The site on this phospholipase A2 posed a problem of mixed chemistry. Along one helix, isoleucines, valine, alanines and glycine lay among arginines and acidic residues, with more nonpolar side chains on the nearby N-terminal loop. A binder had to cover the oily surface while accommodating the charges beside it.

Target sequence: MIMVKIYGRYCGPGWTAGKARAAKDTPKKAFFAVKPIDALDNACRSHDWRCKRDGGCTSNSDRLLANAADKVAKDPSESRETRIAARVIRDGIMIASRIRLE

Starting binder, a 75-residue minibinder: MSLLEELGFSVAEEEVLEFYYKLKEETDLSEEKIKKVAKAMVKTFKEDAAEGYTDEDIAYGFELYKKIIFAAVNQ

A model of the two together, with the target as the first chain:
């Protein structure tokens, strides 16, 4: 399994609560032990939680993350770094979703 | 038709081409999927450039994008 930090504490495959550990392997208490660093990271935490409950990521959970990331990407109050990460996560999660389904 | 023409790129987008060939060599993705990934990457970076992001910011985003795609392939 590839465990990669993309952003914050929850954005990335196998990146959960700031540790290289899959959400599916992280008990609920540990999963919520840290706060997301910002709105983008919170969207990633929500996505991780949905995938954990569903036994895998779905087109719906991926689309919800993409929508949340899009709002962050378009928010001028967010830093430049955060907006770029948000655009990349928005587009990357939708491509990743297609790779898994095809 | 050349790969650059198929992807709609200028020569200046060599980093996306390098990633294209890396995906082709290191994964079992179809060529059609790899082209879709590369086109999506170029679109994102052209939008970033049009909004005034620096070359450094765009390179940062490119590195994040590569990580996401490789992770998805190796899941």
């Amino acid at each position: 399994m590839i465990m990669v930090k993309i952003y914050g504490r929850y954005c990335g495959p196998g990146w959960t609560a700031g540790k290289a550990r899959a959400a599916k392997d992280t008990p609920k208490k540990a999963f919520f032990a840290v706060k997301p660093i910002d709105a983008l990271d919170n969207a990633c935490r929500s996505h991780d939680w949905r995938c954990k409950r569903d036994g895998g990521c779905t087109s719906n959970s991926d689309r919800l993350l993409a929508n949340a990331a899009d709002k962050v990407a378009k928010d001028p109050s967010e830093s430049r770094e955060t907006r770029i990460a948000a655009r990349v996560i928005r587009d990357g999660i939708m491509i990743a979703s297609r790779i898994r389904l095809e | 038709m050349s790969l650059l023409e198929e992807l709609g790129f200028s020569v200046a987008e060599e980093e996306v081409l390098e990633f294209y060939y890396k995906l082709k060599e290191e994964t079992d993705l179809s060529e059609e999927k790899i082209k879709k990934v590369a086109k999506a990457m170029v679109k994102t970076f052209k939008e970033d450039a049009a909004e005034g992001y620096t070359d450094e910011d765009i390179a940062y985003g490119f590195e994040l994008y590569k990580k996401i795609i490789f992770a998805a392939v190796n899941q």

All structures and binding outcomes here came from computation, and none was measured. Every substitution was in the binder, and the residues named as its contacts belong to the target.

## Variant 1: K36F

Lys36, on the binder's third helix, sat near the like charge of the target's Arg98. With K36F, the binder was predicted to hold the target more firmly, and this became the running best. Phe36 lay against Ile95 and Arg98, probably replacing repulsion with useful nonpolar contact.

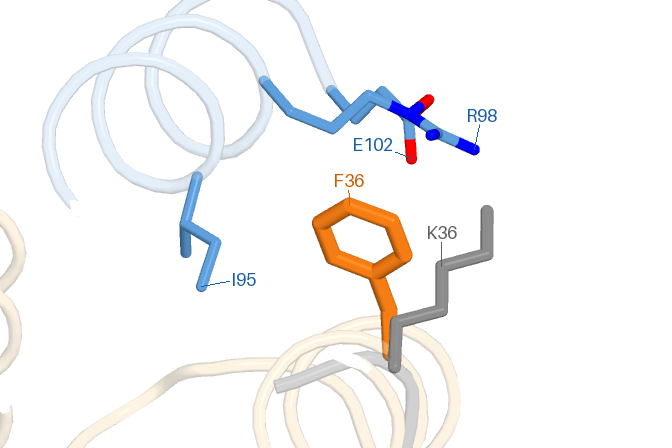
K36F beside Ile95, Arg98 and Glu102, with the old side chain gray, the new one orange and the target's residues blue. The close-ups each come from a single predicted structure, whose polar contacts are dashed; only those that persist from model to model count as bonds in the text.

## Variant 2: L64A

Leu64, on the fourth helix, touched the target's Ile6 and Ala85. When L64A was tried, modelled binding dropped sharply. Ala64 reached only Ile6, and the binder's Ile68 lost Val88. A methyl group was probably too short to fill the space between the target's loop and helix.

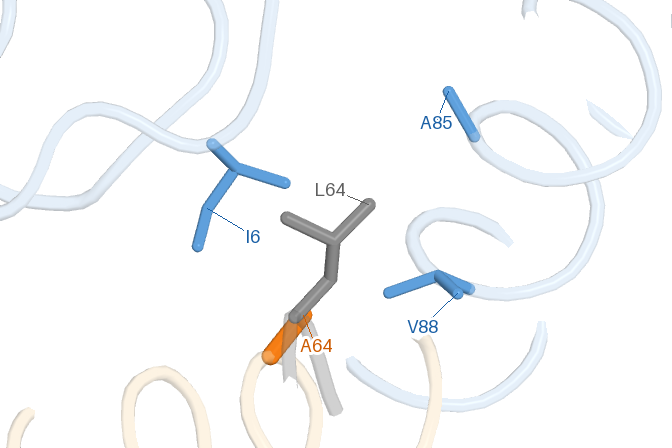
L64A with the target's Ile6, Ala85 and Val88.

## Variant 3: V37I, D57L

Val37 touched Ile99, while Asp57 formed a salt bridge with Arg80 and rested on Ile84. I'd call the pair a predicted winner for binding, and both were carried forward. Ile37 met Ile95, and Leu57 lay along Arg80, Glu81 and Ile84. Extra nonpolar contact may have helped, but neither substitution was tested alone.

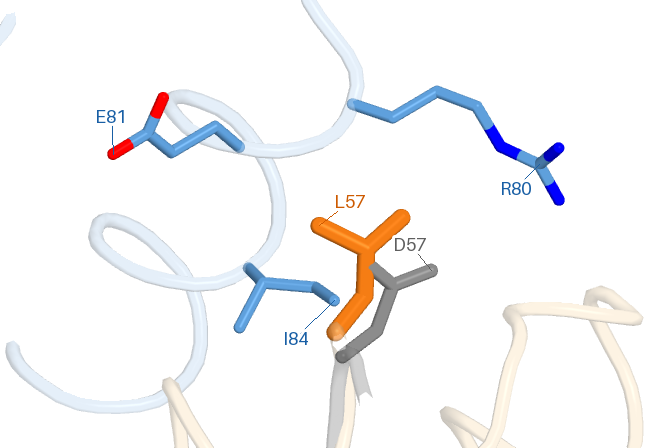
D57L with the target's Arg80, Glu81 and Ile84.

## Variant 4: Y60W, I69Q

Tyr60 lay against Glu81 and hydrogen-bonded to it, and Ile69 touched Ile95. The computed verdict on this pair was strongly unfavorable. Trp60 contacted Glu81 and Ile84 without the hydrogen bond, Gln69 stayed on Ile95, and the binder's Tyr65 lost Asp91. These modest shifts did not explain so large a fall.

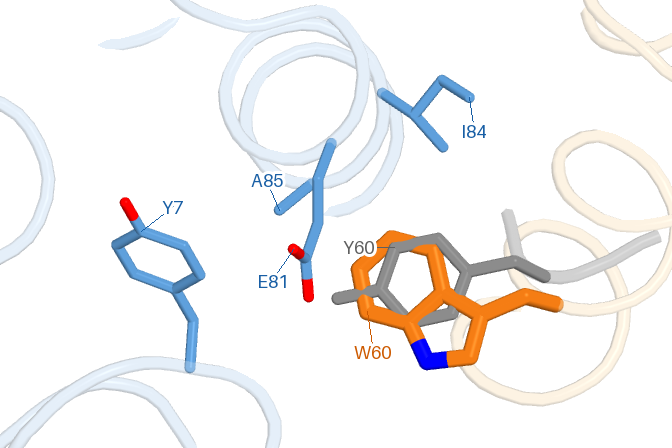
Y60W with the target's Tyr7, Glu81, Ile84 and Ala85.

## Variant 5: D48L, Y53F, Y65M

Asp48 paired with Arg87. Tyr53, in a loop, touched Arg80 and Ile84 and hydrogen-bonded to Arg87, while Tyr65 covered Val88, Asp91, Gly92 and Ile95. The variant was predicted to bind more strongly than the running best and replaced it.

Leu48 lay on Ile84 and Arg87, Phe53 kept Arg80 and Ile84, and Met65 touched Val88 and Asp91. The binder's Glu51 picked up a salt bridge to Arg87. Together, the three may have covered Ile84 better while leaving that arginine's charge satisfied.

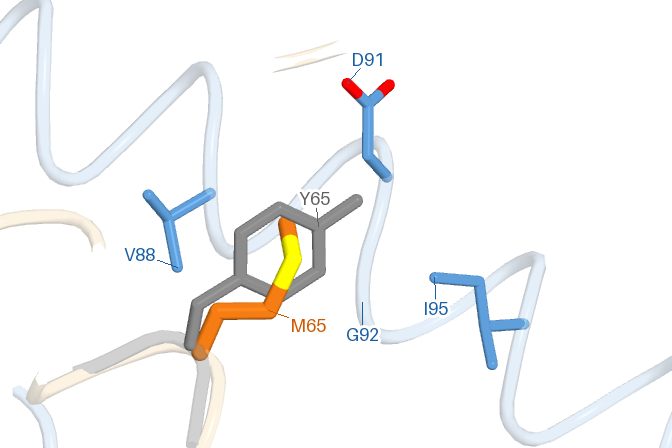
Y65M with the target's Val88, Asp91, Gly92 and Ile95.

## Variant 6: K33Y, L48Q, L64F

Lys33 hydrogen-bonded to the backbone of Ile99 and Glu102, Leu48 touched Ile84 and Arg87, and Leu64 touched Ile6 and Ala85. The model suggested that these substitutions left affinity far lower than before. It could not place the binder reliably, so there were no new contacts to interpret and no way to apportion blame.

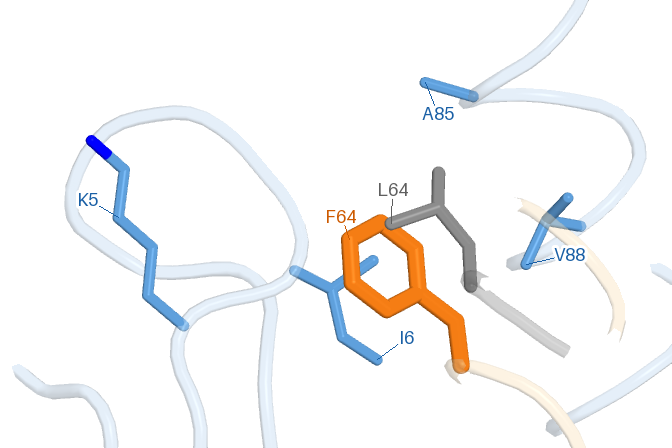
L64F with the target's Lys5, Ile6, Ala85 and Val88.

## Variant 7: K33R

Lys33 lay against the target's terminal Glu102 and bonded to the backbone there and at Ile99. With K33R, the modelled binder held on about as firmly, and lysine was retained. Arg33 made the same contacts, suggesting that either long, positive hydrogen-bond donor could serve.

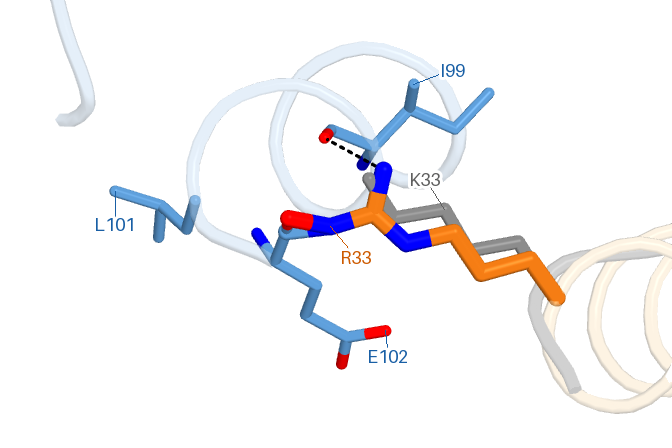
K33R with the target's Ile99, Leu101 and Glu102.

## Variant 8: I37V, K67I

Ile37 touched Ile99, and Lys67 lay across the target's Val4 and Ile6. Predicted binding held steady, and neither substitution was kept. Val37 touched Ile95 and Ile99, while Ile67 preserved both loop contacts and added Pro13. Lysine had probably been contributing through its hydrocarbon stem more than its charge.

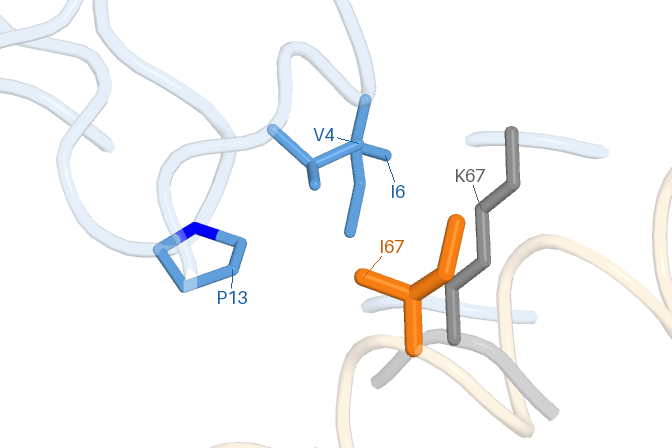
K67I with the target's Val4, Ile6 and Pro13.

## Variant 9: F53Y, L64Y, I69L

Phe53 rested on Arg80 and Ile84, Leu64 on Ile6 and Ala85, and Ile69 on Ile95. I'd call this set a heavy loser for predicted binding. Tyr53 kept its partners and Leu69 added Gly92, but Tyr64 exchanged Ala85 for the target's Val4. A ring may have been too bulky at 64, although the substitution was not isolated.

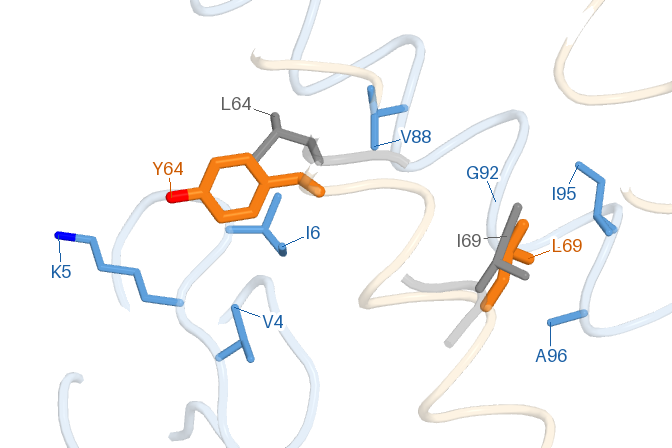
L64Y and I69L with the target's Val4, Ile6, Val88, Gly92 and Ile95.

## Variant 10: I34A, I37V, L57D

Ile34 had no lasting target contact, Ile37 touched Ile99, and Leu57 touched Glu81 and Ile84. The computed effect on binding was neutral, leaving the running best in place. Ala34 stayed clear of the target, Val37 kept Ile99, and Asp57 recovered its salt bridge to Arg80. Undoing both substitutions from variant 3 thus had little apparent cost in this setting.

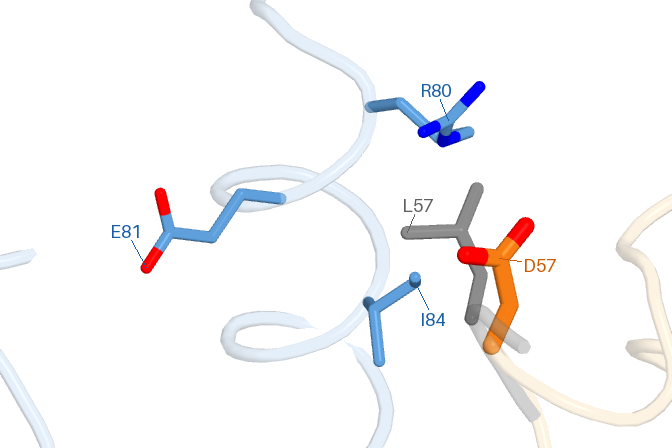
L57D with the target's Arg80, Glu81 and Ile84.

## Variant 11: Y60N, M65L, N74Y

Tyr60 touched Ile84, Met65 touched Val88 and Asp91, and Asn74 touched the target's Ile2. This variant was expected to bind about as strongly as the running best and was not adopted. Asn60 made no consistent contact, Leu65 kept only Val88, and Tyr74 stayed on Ile2. A ring at 60 seemed dispensable, unless other changes masked its loss.

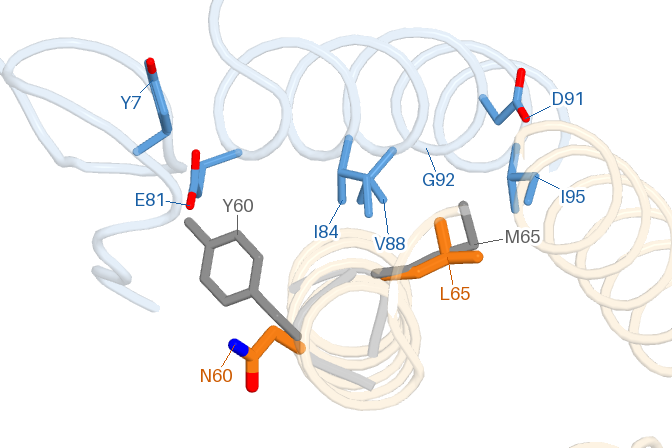
M65L and Y60N with the target's Glu81, Ile84, Val88 and Asp91.

## Variant 12: F36I, I37M, I68K

Phe36 touched Ile95 and Arg98, Ile37 touched Ile99, and Ile68 nestled among Ile6, Val88, Ile89 and Gly92. The model put affinity far lower than before. Ile36 kept only Arg98, Met37 moved to Ile95, and Lys68 retained only Gly92. Placing a charge in that nonpolar cluster was the likeliest cause, though the other substitutions could have contributed.

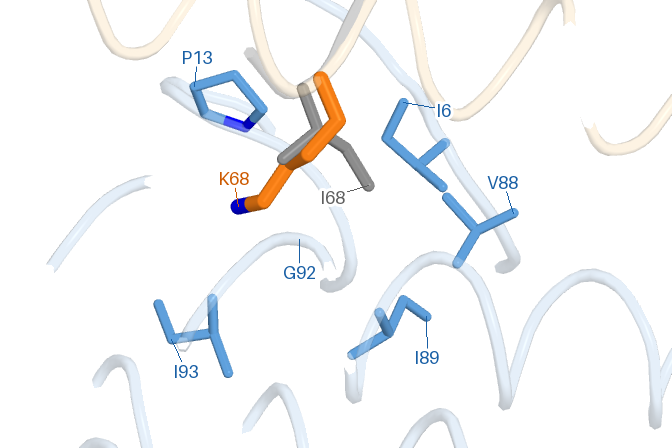
I68K with the target's Ile6, Val88, Ile89 and Gly92.

## Variant 13: L64E, F70R

Leu64 spanned Ile6 and Ala85, and Phe70 rested on the target's Ile2. With both replaced, the binder was predicted to hold about as firmly, and the running best stood. Glu64 kept Ile6, Arg70 only grazed Ile2, and the binder's Glu32 gained a salt bridge to Arg98. Glutamate's tolerance suggested that size mattered more at 64 than strict hydrophobicity.

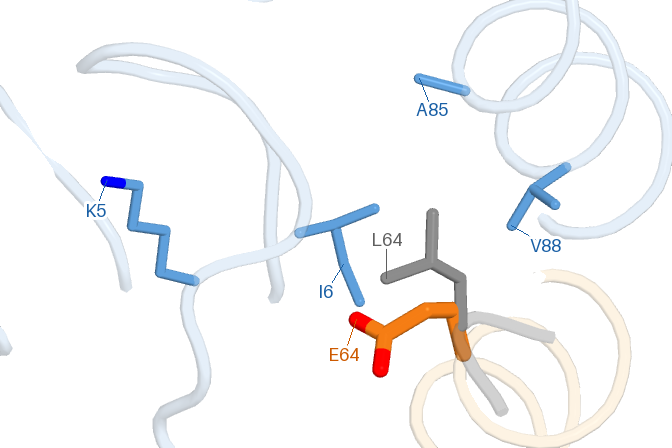
L64E with the target's Lys5, Ile6, Ala85 and Val88.

## Variant 14: A40G, L57D

Ala40 touched Ile95, and Leu57 touched Glu81 and Ile84. Modelled binding stayed level, and the pair was set aside. Gly40 scarcely reached Ile95, while Asp57 touched Ile84 and again paired with Arg80. A salt bridge and nonpolar packing appeared to be comparable options at 57.

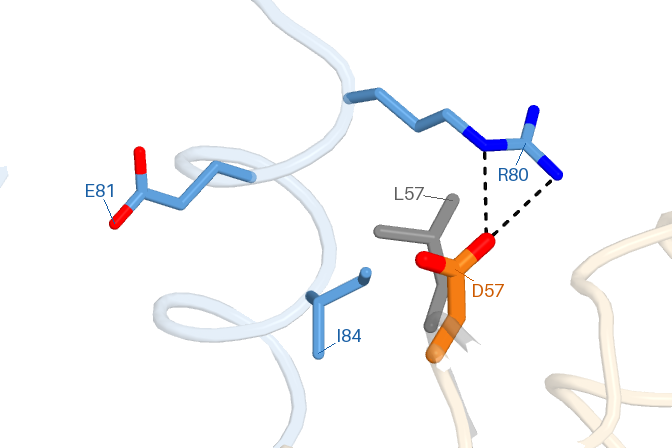
L57D with the target's Arg80, Glu81 and Ile84.

## Variant 15: F36E, F53Y, M65F

Phe36 lay on Ile95 and Arg98, Phe53 on Arg80 and Ile84, and Met65 on Val88 and Asp91. I'd call the trio neutral for predicted binding, and none was kept. Glu36 formed a salt bridge with Arg98, Tyr53 held its contacts, and Phe65 added Gly92 and Ile95. Relief from lysine's repulsion may therefore have been much of the original benefit at 36.

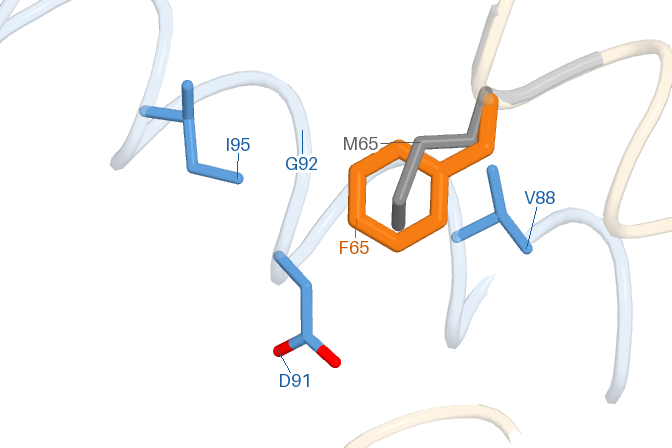
M65F with the target's Val88, Asp91, Gly92 and Ile95.

## Variant 16: K67Q

Lys67 stretched over the target's Val4 and Ile6. The computed call on K67Q was unfavorable. Gln67 kept Val4 but lost Ile6, and the binder's Asn74 lost Ile2. Glutamine probably offered this loop less hydrocarbon surface than lysine or isoleucine had.

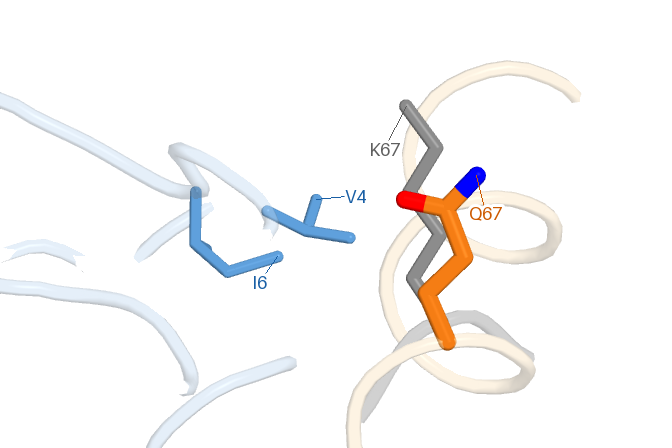
K67Q with the target's Val4 and Ile6.

## Variant 17: A12S, Y60W, I69Q

Ala12 sat in a binder loop without stable target contact, Tyr60 touched Ile84, and Ile69 touched Ile95. The variant was predicted to bind more strongly and became the running best. Ser12 remained off the interface, Trp60 spread over Glu81, Ile84 and Ala85, and Gln69 kept Ile95 while hydrogen-bonding to the backbone of Gly92.

The same Y60W and I69Q pair had fared very poorly in variant 4. Replacing the binder's Tyr65 with a slimmer methionine may since have let them settle, but positions 12, 48 and 53 also differed, so the cause remained open.

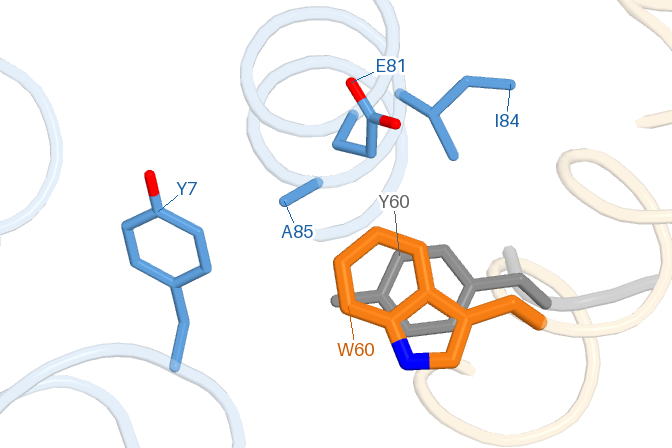
Y60W with the target's Tyr7, Glu81, Ile84 and Ala85.

## Variant 18: A40G, F53Y, W60Y

Ala40 touched Ile95, Phe53 touched Arg80 and Ile84, and Trp60 covered Glu81, Ile84 and Ala85. The model left affinity about where it was, so nothing was adopted. Gly40 only brushed Ile95, Tyr53 kept both partners, and Tyr60 lost only Ala85. Tryptophan alone was thus unlikely to account for the preceding gain.

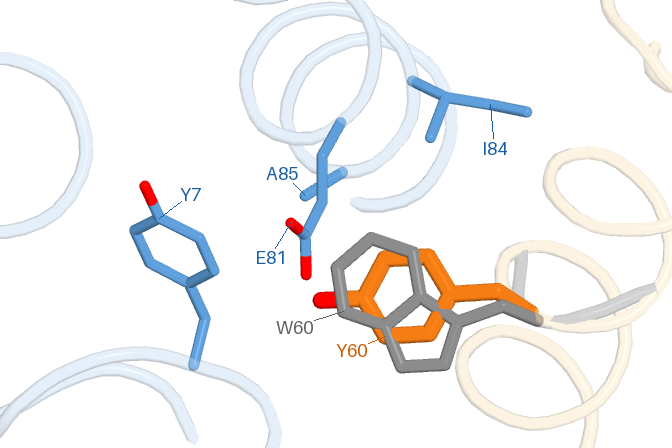
W60Y with the target's Tyr7, Glu81, Ile84 and Ala85.

## Variant 19: L4A

Leu4, on the binder's first helix, had no persistent contact with the target. With L4A, the predicted hold was about as firm, and leucine stayed. Ala4 was also away from the interface, which probably explained the indifference.

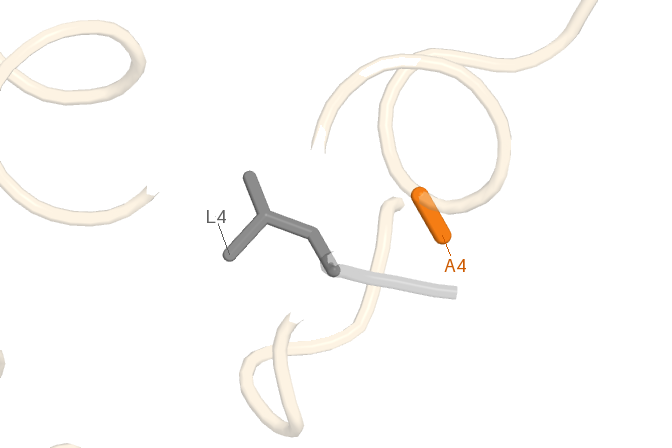
L4A, with the old binder overlaid on the new pose and no target residue near enough to draw.

## What the predictions favored

Variant 17 was the best design overall, with a confidently modelled interface and far better predicted binding than the start. It carried A12S, K36F, V37I, D48L, Y53F, D57L, Y60W, Y65M and I69Q.

Final binder: MSLLEELGFSVSEEEVLEFYYKLKEETDLSEEKIKFIAKAMVKTFKELAAEGFTDELIAWGFELMKKIQFAAVNQ

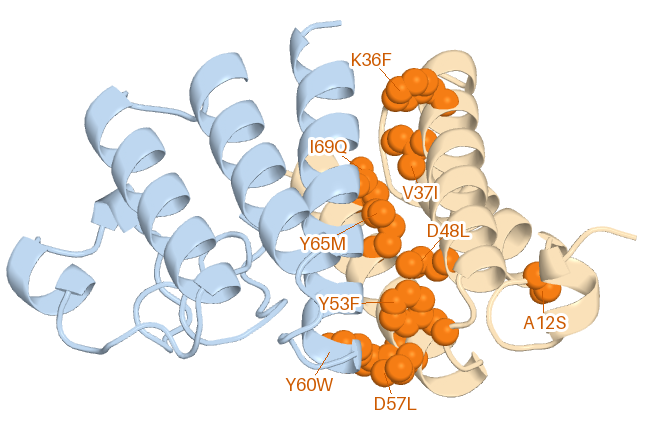
The final complex, with the target pale blue, the binder pale orange and side chains that differ from the start as orange spheres.

The predictions favored nonpolar packing from the binder's fourth helix where the target's loop met its helix. Ile68 occupied the cluster of Ile6, Val88, Ile89 and Gly92, and position 64 suited a medium-sized side chain such as leucine. Position 67 needed hydrocarbon against Val4 and Ile6, from lysine or isoleucine. Methionine, leucine and phenylalanine all served at 65, over Val88.

Around this core, the models favored phenylalanine or glutamate at 36 facing Arg98, and lysine or arginine at 33 by the target's C-terminus. The binder's Leu48, Phe53 and Trp60 covered Ile84, while its Glu47 and Glu51 paired with Arg87. Position 57 accepted leucine or aspartate. Trp60 and Gln69 were favored in only one of two settings and should not be assumed to transfer.

The clearest things to avoid, each tested alone, were lysine at 36, alanine at 64 and glutamine at 67. Aromatic rings at 64 and lysine at 68 were also suspect, having appeared only in combinations with far weaker predicted binding.